Side-chain edits in a nanobody directed at an Amycolatopsis anti-sigma factor antagonist

Target, an anti-sigma factor antagonist from an unclassified Amycolatopsis: METPRPDGTGPANDLLTVTRQSAGDGDVSVRARGEVDASTSPVLEDALTAELAGGPRRLTLDLDSVTFFSSAGISTLVTVQGRCADRGTRFVVLAPRRVRRVIGLAGIDRVVTVLDSGAPGPGGT

Starting binder, a nanobody (VHH): QVQLQESGGGLVQAGGSLRLSCTVSGRTFGIPVMGWFRQAAGKGREFVAAMNLVSGRTYHTDSVKGRFTISKDSAKNTMYLQMNSLKPEDTAVYYCAHQNEYTSNRGADAFDNWGQGTQVTVSS

This is the structural model for those sequences.
């Protein structure tokens, strides 16, 4: 059985982009935009790991622009939390309701700090 | 500013091999992804392969999987594309490029800087 590929003559989907939002005074903030699934979650992990290499005191991941978040995303958050703990970095996730629901069903909100992304920008701590 | 210089192109018979090099100079801090594209006569730039420079993850378009291998030498600031089992369909100008952001987008529009290109010609 063949797996047909849509042919727009370009590479497969542009589903996720991750951008440094701010950095300073030991705090780094990163925003993800698009969809987090098994094919895109390595992009998210790599971006967070690169920021963690700088040794920040606090790493914030803003998921407000994420439109889909799967179990692969859950695994990425847990993995990154572990790496942050190893470095003494406080990891904070800002998430919209649609993502917080997935995180809640997965039961990881005791392991990963998750806040509402709709709040005014966090004070820089 | 990042500058990219390709080398290693040339004429080769089908079934042969070439290794392309892309040397990176200028400000290279924070470049997350580098890749190779190719452009056959009369066509747009087509994604070939890319590498995440932090994790080492590589990506290849289906038509080159198993034949082309992307790698890097960080000490020389050089990325390589090893091309084996070359076919006439691989004939193109090959460009190296980089992304400034982490993205799953492998389209040409997601790459920010480009080299001048190196011609690869595969004859029957």

The target site comprises a strand (Leu16 to Thr19), the preceding loop (Asp14, Leu15) and a helical surface spanning Thr40 to Ala53. Numbering is sequential along each chain and follows no antibody scheme. Initially, binder CDR3 residues Tyr102, Thr103 and Ser104 hydrogen-bond to the strand, while CDR2 residues Asn52, Ser55 and Arg57 converge on target Asp46. Every structure and effect on binding reported here is computed, not measured.

1. Arg106Phe is predicted to be a major setback for binding. Binder Arg106, in CDR3, only grazes target Pro11, yet with an aromatic ring replacing its charged side chain, the candidate cannot be placed reliably on the target. So slight a contact does not explain the loss.

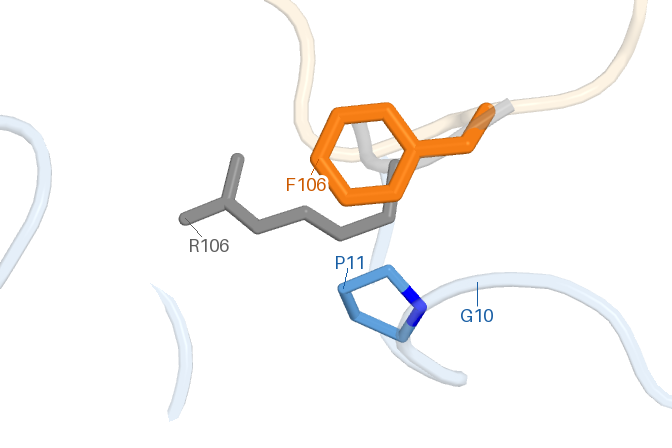
Arg106Phe near target Gly10 and Pro11, with the old side chain gray, the new one orange and target residues blue. Each close-up shows one of several predicted models, with close polar atoms joined by dashes; some don't hold up in repeat predictions, and the text doesn't count them.

2. Given Tyr102Ile/Thr103Arg/Arg106Met/Gly107Met, the candidate is expected to fall far short of the running best in binding. Binder Tyr102 originally packs against target Asp46, Ala47 and Ala50, and Thr103 hydrogen-bonds to target Asp14, Leu16 and Thr17. No dependable complex emerges afterward. Losing these side chains plausibly matters, but the four edits cannot be separated.

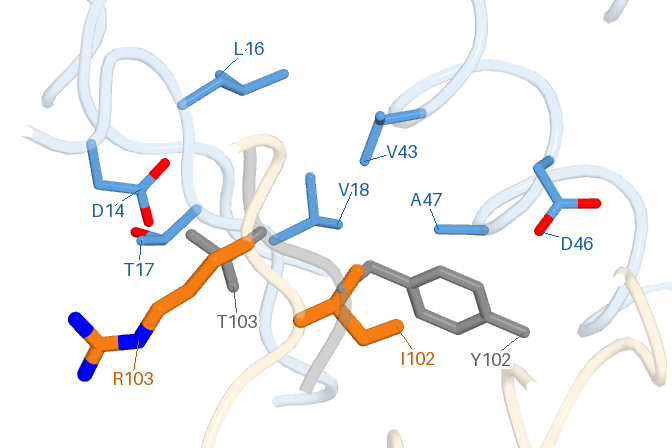
Tyr102Ile/Thr103Arg with target Asp14, Leu16 to Val18, Val43, Asp46 and Ala47.

3. Consider Val54Pro/Arg57Lys/Glu101Lys/Tyr102Pro, which is predicted to worsen binding sharply. The edits replace the binder arginine that forms a salt bridge with target Asp46, remove the tyrosine ring and reverse a charge beside target Thr17 and Thr19. The prolines may also distort both loops, although the binding mode is too uncertain to identify a cause.

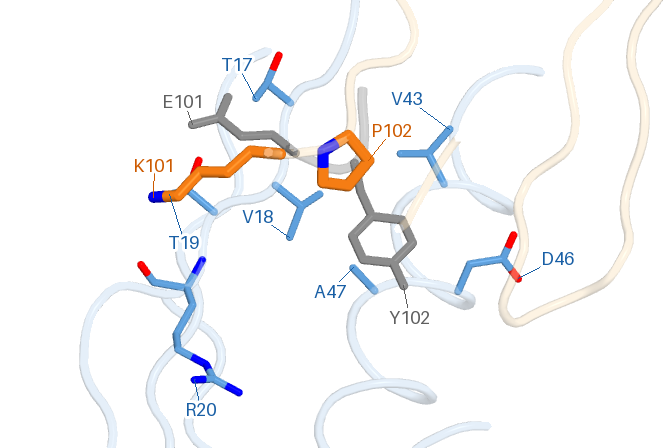
Glu101Lys/Tyr102Pro laid onto the earlier design's pose, with target Thr17 to Arg20, Val43, Asp46 and Ala47.

4. For binding to the target, Val33Thr is predicted to be beneficial. This CDR1 edit exchanges a methyl group for a hydroxyl, and neither residue touches the target consistently. The binder shifts position, but direct contacts do not account for the gain. The candidate becomes the running best.

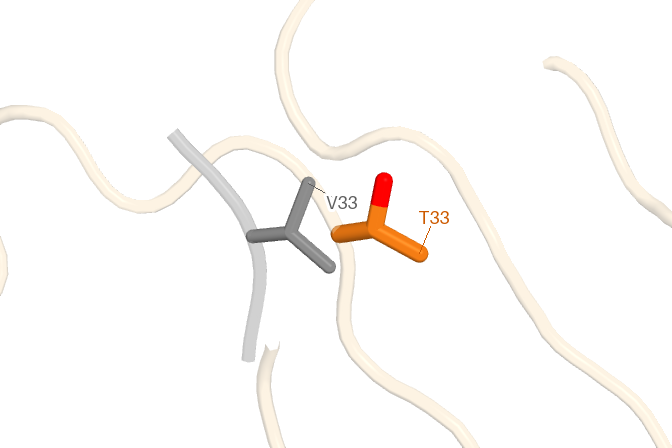
Val33Thr, with no target residue close enough to be drawn.

5. Relative to the running best, the Ser104Leu candidate is predicted to bind much worse. Binder Ser104 hydrogen-bonds to the backbone of target Leu16 through both its main chain and its hydroxyl. Leucine lacks the hydroxyl and is bulkier, either of which may explain why no credible complex is found.

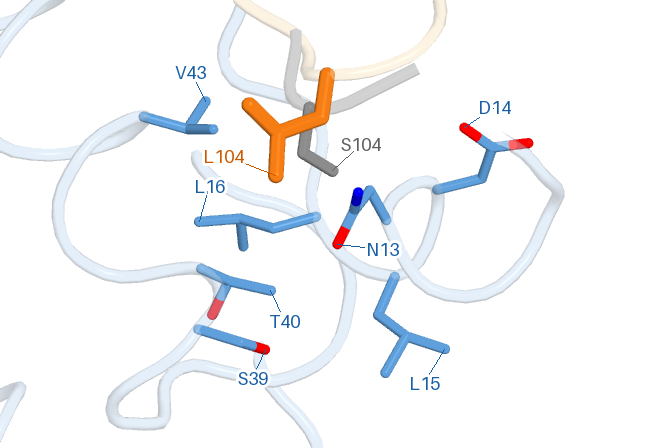
Ser104Leu among target Asn13 to Leu16, Ser39, Thr40 and Val43.

6. Gly107Pro, applied to this binder, is expected to yield a far looser complex. Gly107 of CDR3 merely brushes target Thr9, and the proline candidate has no well-defined placement. Proline restricts the backbone, so the loop may need a conformation that glycine permits.

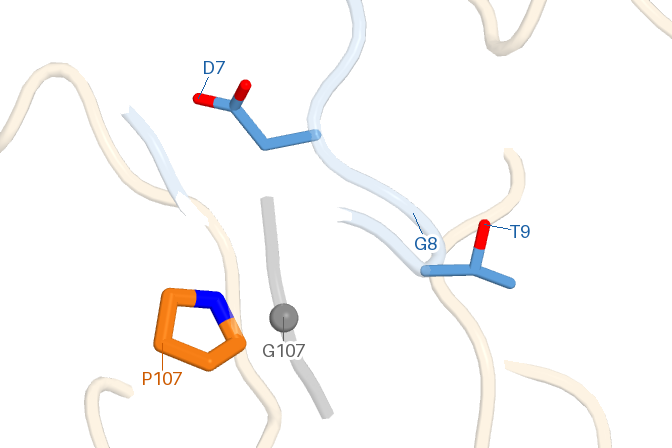
Gly107Pro near target Asp7, Gly8 and Thr9.

7. Asn52Ala is a large improvement in predicted binding. Binder Asn52 hydrogen-bonds to and rests against target Asp46, which alanine scarcely reaches. The binder repositions, and its Val54 gains packing against target Thr49. A smaller side chain may let CDR2 settle more favorably on the helix, outweighing the lost bond. The edit joins Val33Thr in the running best.

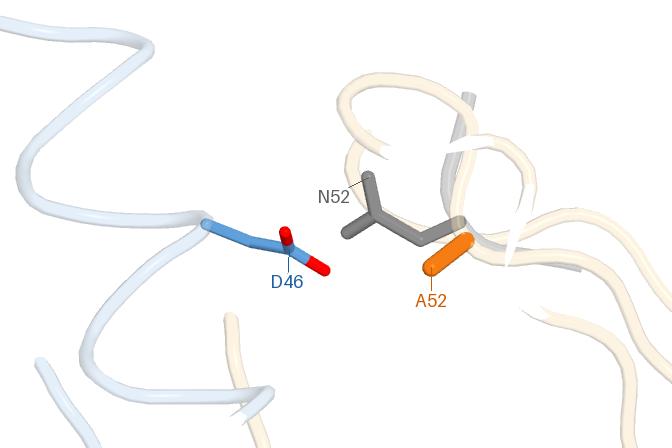
Asn52Ala beside target Asp46.

8. Given Ala52Phe/Thr103Ser/Ser104Arg/Ala110Gly, the candidate is expected to bind far less well than the running best. Binder Phe52 lies against target Val43 and Asp46, and Arg104 reaches the backbone of target Ser39. However, binder positions 103 and 104 lose their hydrogen bonds to target Leu16 and Thr17, suggesting that the new contacts cannot replace attachment to the strand.

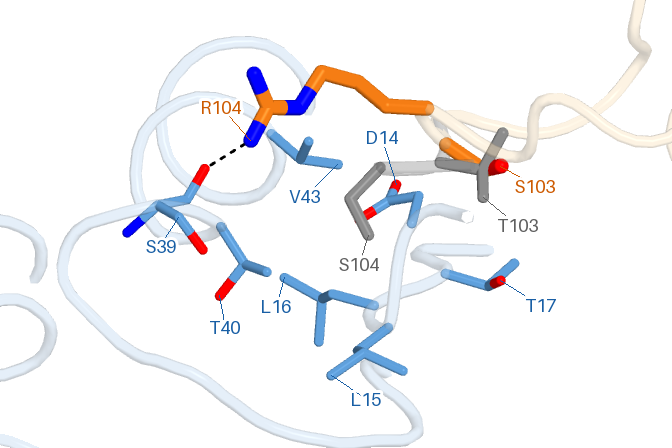
Thr103Ser/Ser104Arg with target Asp14 to Thr17, Ser39, Thr40 and Val43.

9. Consider Tyr102Arg, which is computed to weaken binding greatly. Binder Tyr102 pairs its backbone with target Val18 and covers Asp46, Ala47 and Ala50. Arginine gives no trustworthy arrangement despite the nearby acid, perhaps because a flexible, charged chain suits the alanine surface poorly.

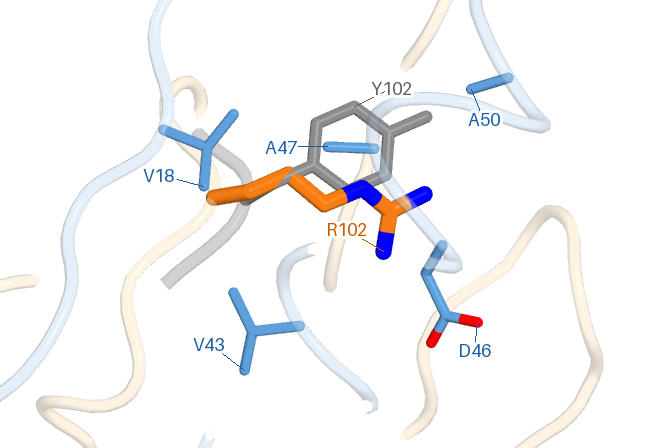
Tyr102Arg with target Val18, Val43, Asp46, Ala47 and Ala50.

10. For binding, Val54Ile/Ser55Pro/Glu101Asp/Ser104Thr is predicted to be detrimental. In a shifted complex, binder Thr104 keeps the bonds to target Leu16 and adds others to Asn13 and Leu15, while binder Asp101 meets target Thr17 and Thr19. Proline, however, removes the hydrogen bond from binder Ser55 to target Asp46. That loss may outweigh the added contacts, though no edit is isolated.

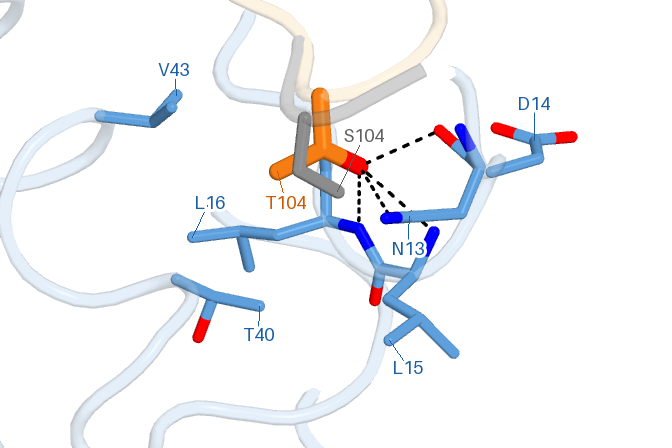
Ser104Thr among target Asn13 to Leu16, Thr40 and Val43.

11. Relative to the running best, the Tyr102His candidate is expected to bind about the same. Histidine preserves the backbone bond to target Val18 and the packing against Asp46 and Ala47, losing the contact with Ala50. A smaller aromatic ring thus appears sufficient. The running best keeps tyrosine.

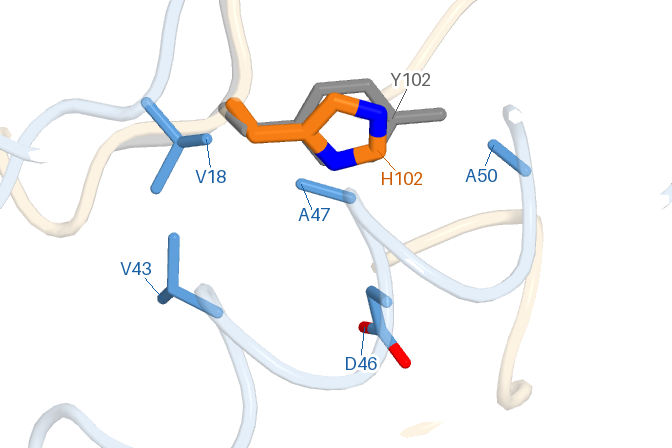
Tyr102His with target Val18, Val43, Asp46, Ala47 and Ala50.

12. Asn105Ile, applied to the running best, yields a much looser binder in the prediction. Binder Asn105 sits against target Leu15, whereas isoleucine only skims Pro11, Ala12 and Asp14. The binder moves, and its Thr103 loses hydrogen bonds to target Leu16 and Thr17. The branched, nonpolar residue may therefore disturb the neighboring stretch of CDR3.

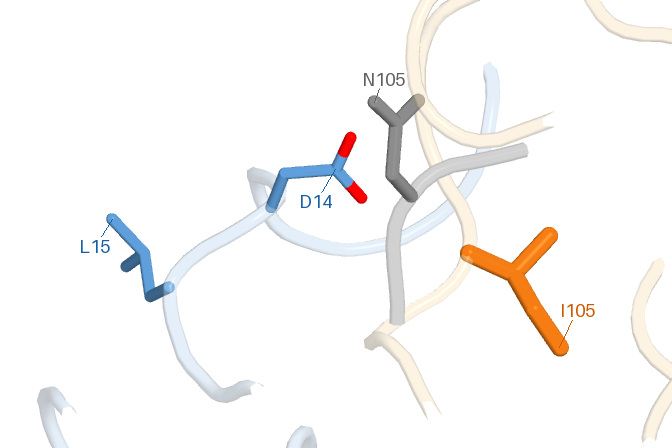
Asn105Ile beside target Asp14 and Leu15.

13. Tyr102Ala is a severe setback for predicted binding. The backbone bond to target Val18 survives, but packing against Asp46, Ala47 and Ala50 disappears and the binder shifts. Backbone pairing alone seems insufficient at this position.

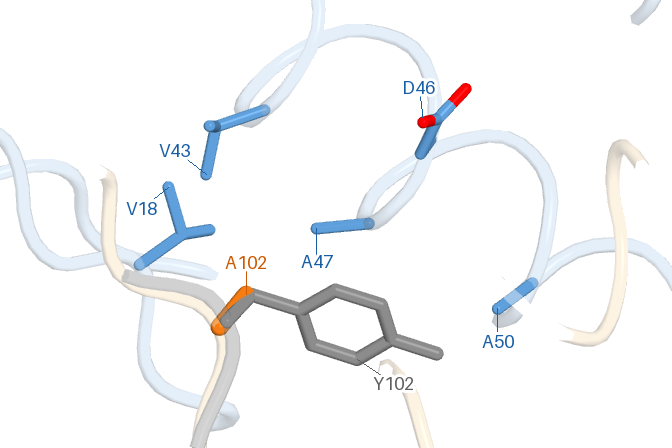
Tyr102Ala with target Val18, Val43, Asp46, Ala47 and Ala50.

14. Given Tyr102Val, binding is expected to fall far below that of the running best. No reliable geometry is obtained. Valine is nonpolar but short and branched, and presumably cannot cover the target helix as a flat ring does.

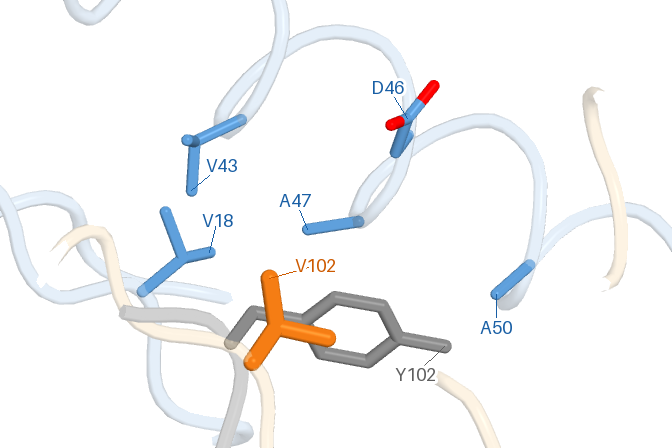
Tyr102Val with target Val18, Val43, Asp46, Ala47 and Ala50.

15. Consider Ser55Val/Arg57Asp/Tyr102Asn/Ser104Thr, which is predicted to worsen binding drastically. The binder loses its hydroxyl partner for target Asp46, the arginine lying against target Pro42 and the aromatic ring at 102. The new aspartate could also be repelled by the acidic helix, but the complex is unresolved and individual effects are unknown.

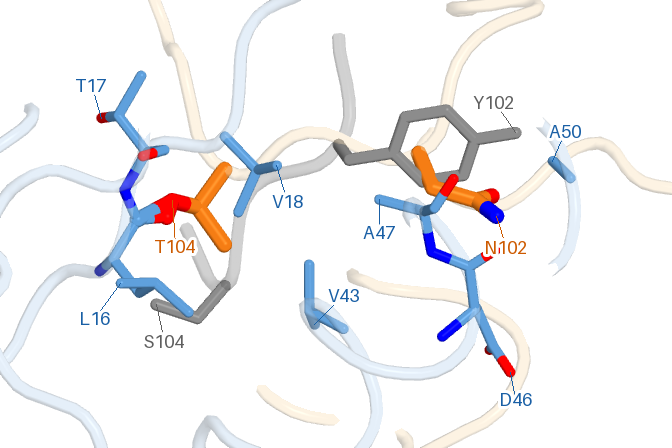
Tyr102Asn/Ser104Thr with target Leu16 to Val18, Val43, Asp46, Ala47 and Ala50.

16. For binding, Tyr102Pro is computed to be strongly detrimental. In a shifted complex, proline retains a backbone bond to target Val18 and touches Val18 and Ala47, but no longer packs against Asp46 or Ala50. Its compact, saturated ring is apparently no substitute for an aromatic one.

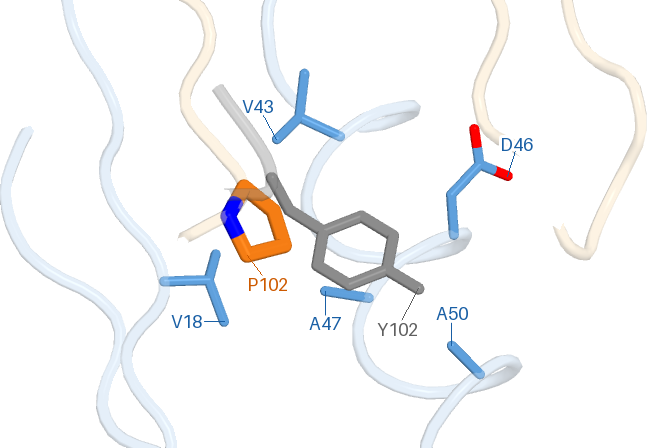
Tyr102Pro with target Val18, Val43, Asp46, Ala47 and Ala50.

17. Relative to the running best, the Thr103Glu candidate is predicted to bind worse. Glutamate rests against target Thr17 without threonine's hydrogen bonds to Leu16 and Thr17. The binder shifts, and its Val54 leaves target Thr49. A short hydroxyl donor seems to suit the strand better than a longer carboxylate, which cannot donate to a backbone carbonyl.

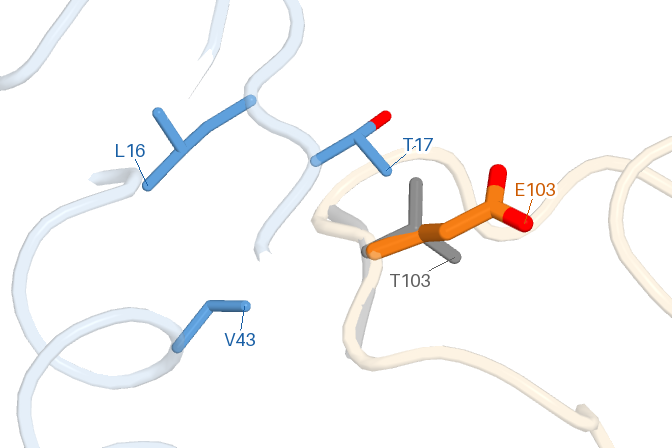
Thr103Glu with target Leu16, Thr17 and Val43.

18. Phe29Ser/Val54Ile/Thr58Pro/Asp112Leu, applied to the running best, is predicted to yield a tighter binder. Of these positions, only 54 steadily touches the target, with isoleucine keeping contact with Ala50 but not Thr49. Elsewhere, binder Ala52 now packs against target Asp46, and binder Tyr59 meets target Val43 and hydrogen-bonds to Asp46. CDR2 may be better seated, but no single edit can be credited. All four are carried forward.

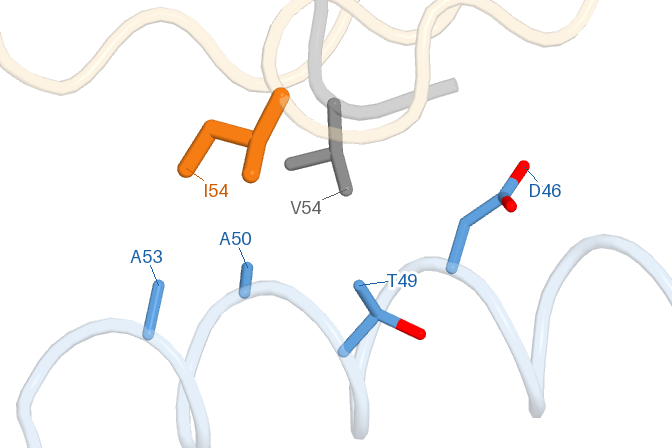
Val54Ile with target Asp46, Thr49, Ala50 and Ala53.

The best design overall is candidate 18, which carries Phe29Ser/Val33Thr/Asn52Ala/Val54Ile/Thr58Pro/Asp112Leu. Its interface is modelled with confidence, and it is predicted to bind far better than the starting nanobody.

Final sequence: QVQLQESGGGLVQAGGSLRLSCTVSGRTSGIPTMGWFRQAAGKGREFVAAMALISGRPYHTDSVKGRFTISKDSAKNTMYLQMNSLKPEDTAVYYCAHQNEYTSNRGADAFLNWGQGTQVTVSS

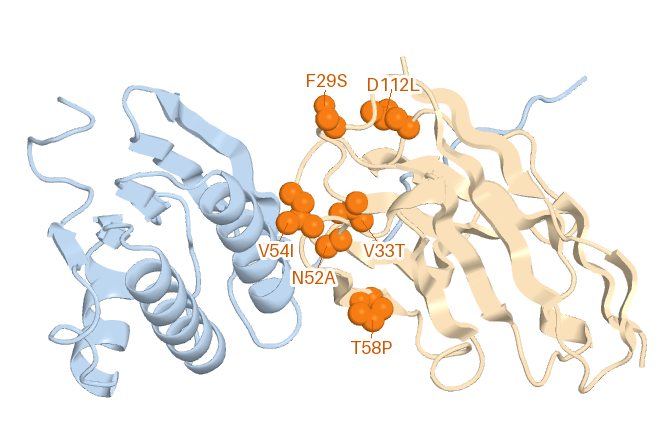
The final complex, with the target pale blue, the binder pale orange and side chains that differ from the start as orange spheres.

The predictions favor a binder that holds the target strand with CDR3 and the helical surface with CDR2. Binder position 102 links the two surfaces, pairing with target Val18 while laying an aromatic ring, tyrosine or histidine, against Asp46 and Ala47. Short hydroxyl side chains are favored at binder positions 103 and 104 for bonding to target Leu16 and Thr17, together with binder Asn105 beside target Leu15. In CDR2, alanine is preferred to asparagine at 52. In the best design, binder Ser55, Arg57 and Tyr59 supply the polar partners for target Asp46, Arg57 also pairs with target Glu45, and Ile54 covers target Ala50.

The predictions disfavor the nonaromatic residues tried at binder position 102, glutamate at 103, bulky residues at 104 and isoleucine at 105. They also argue against phenylalanine at 106 and proline at 107, even though the original residues there make little contact with the target.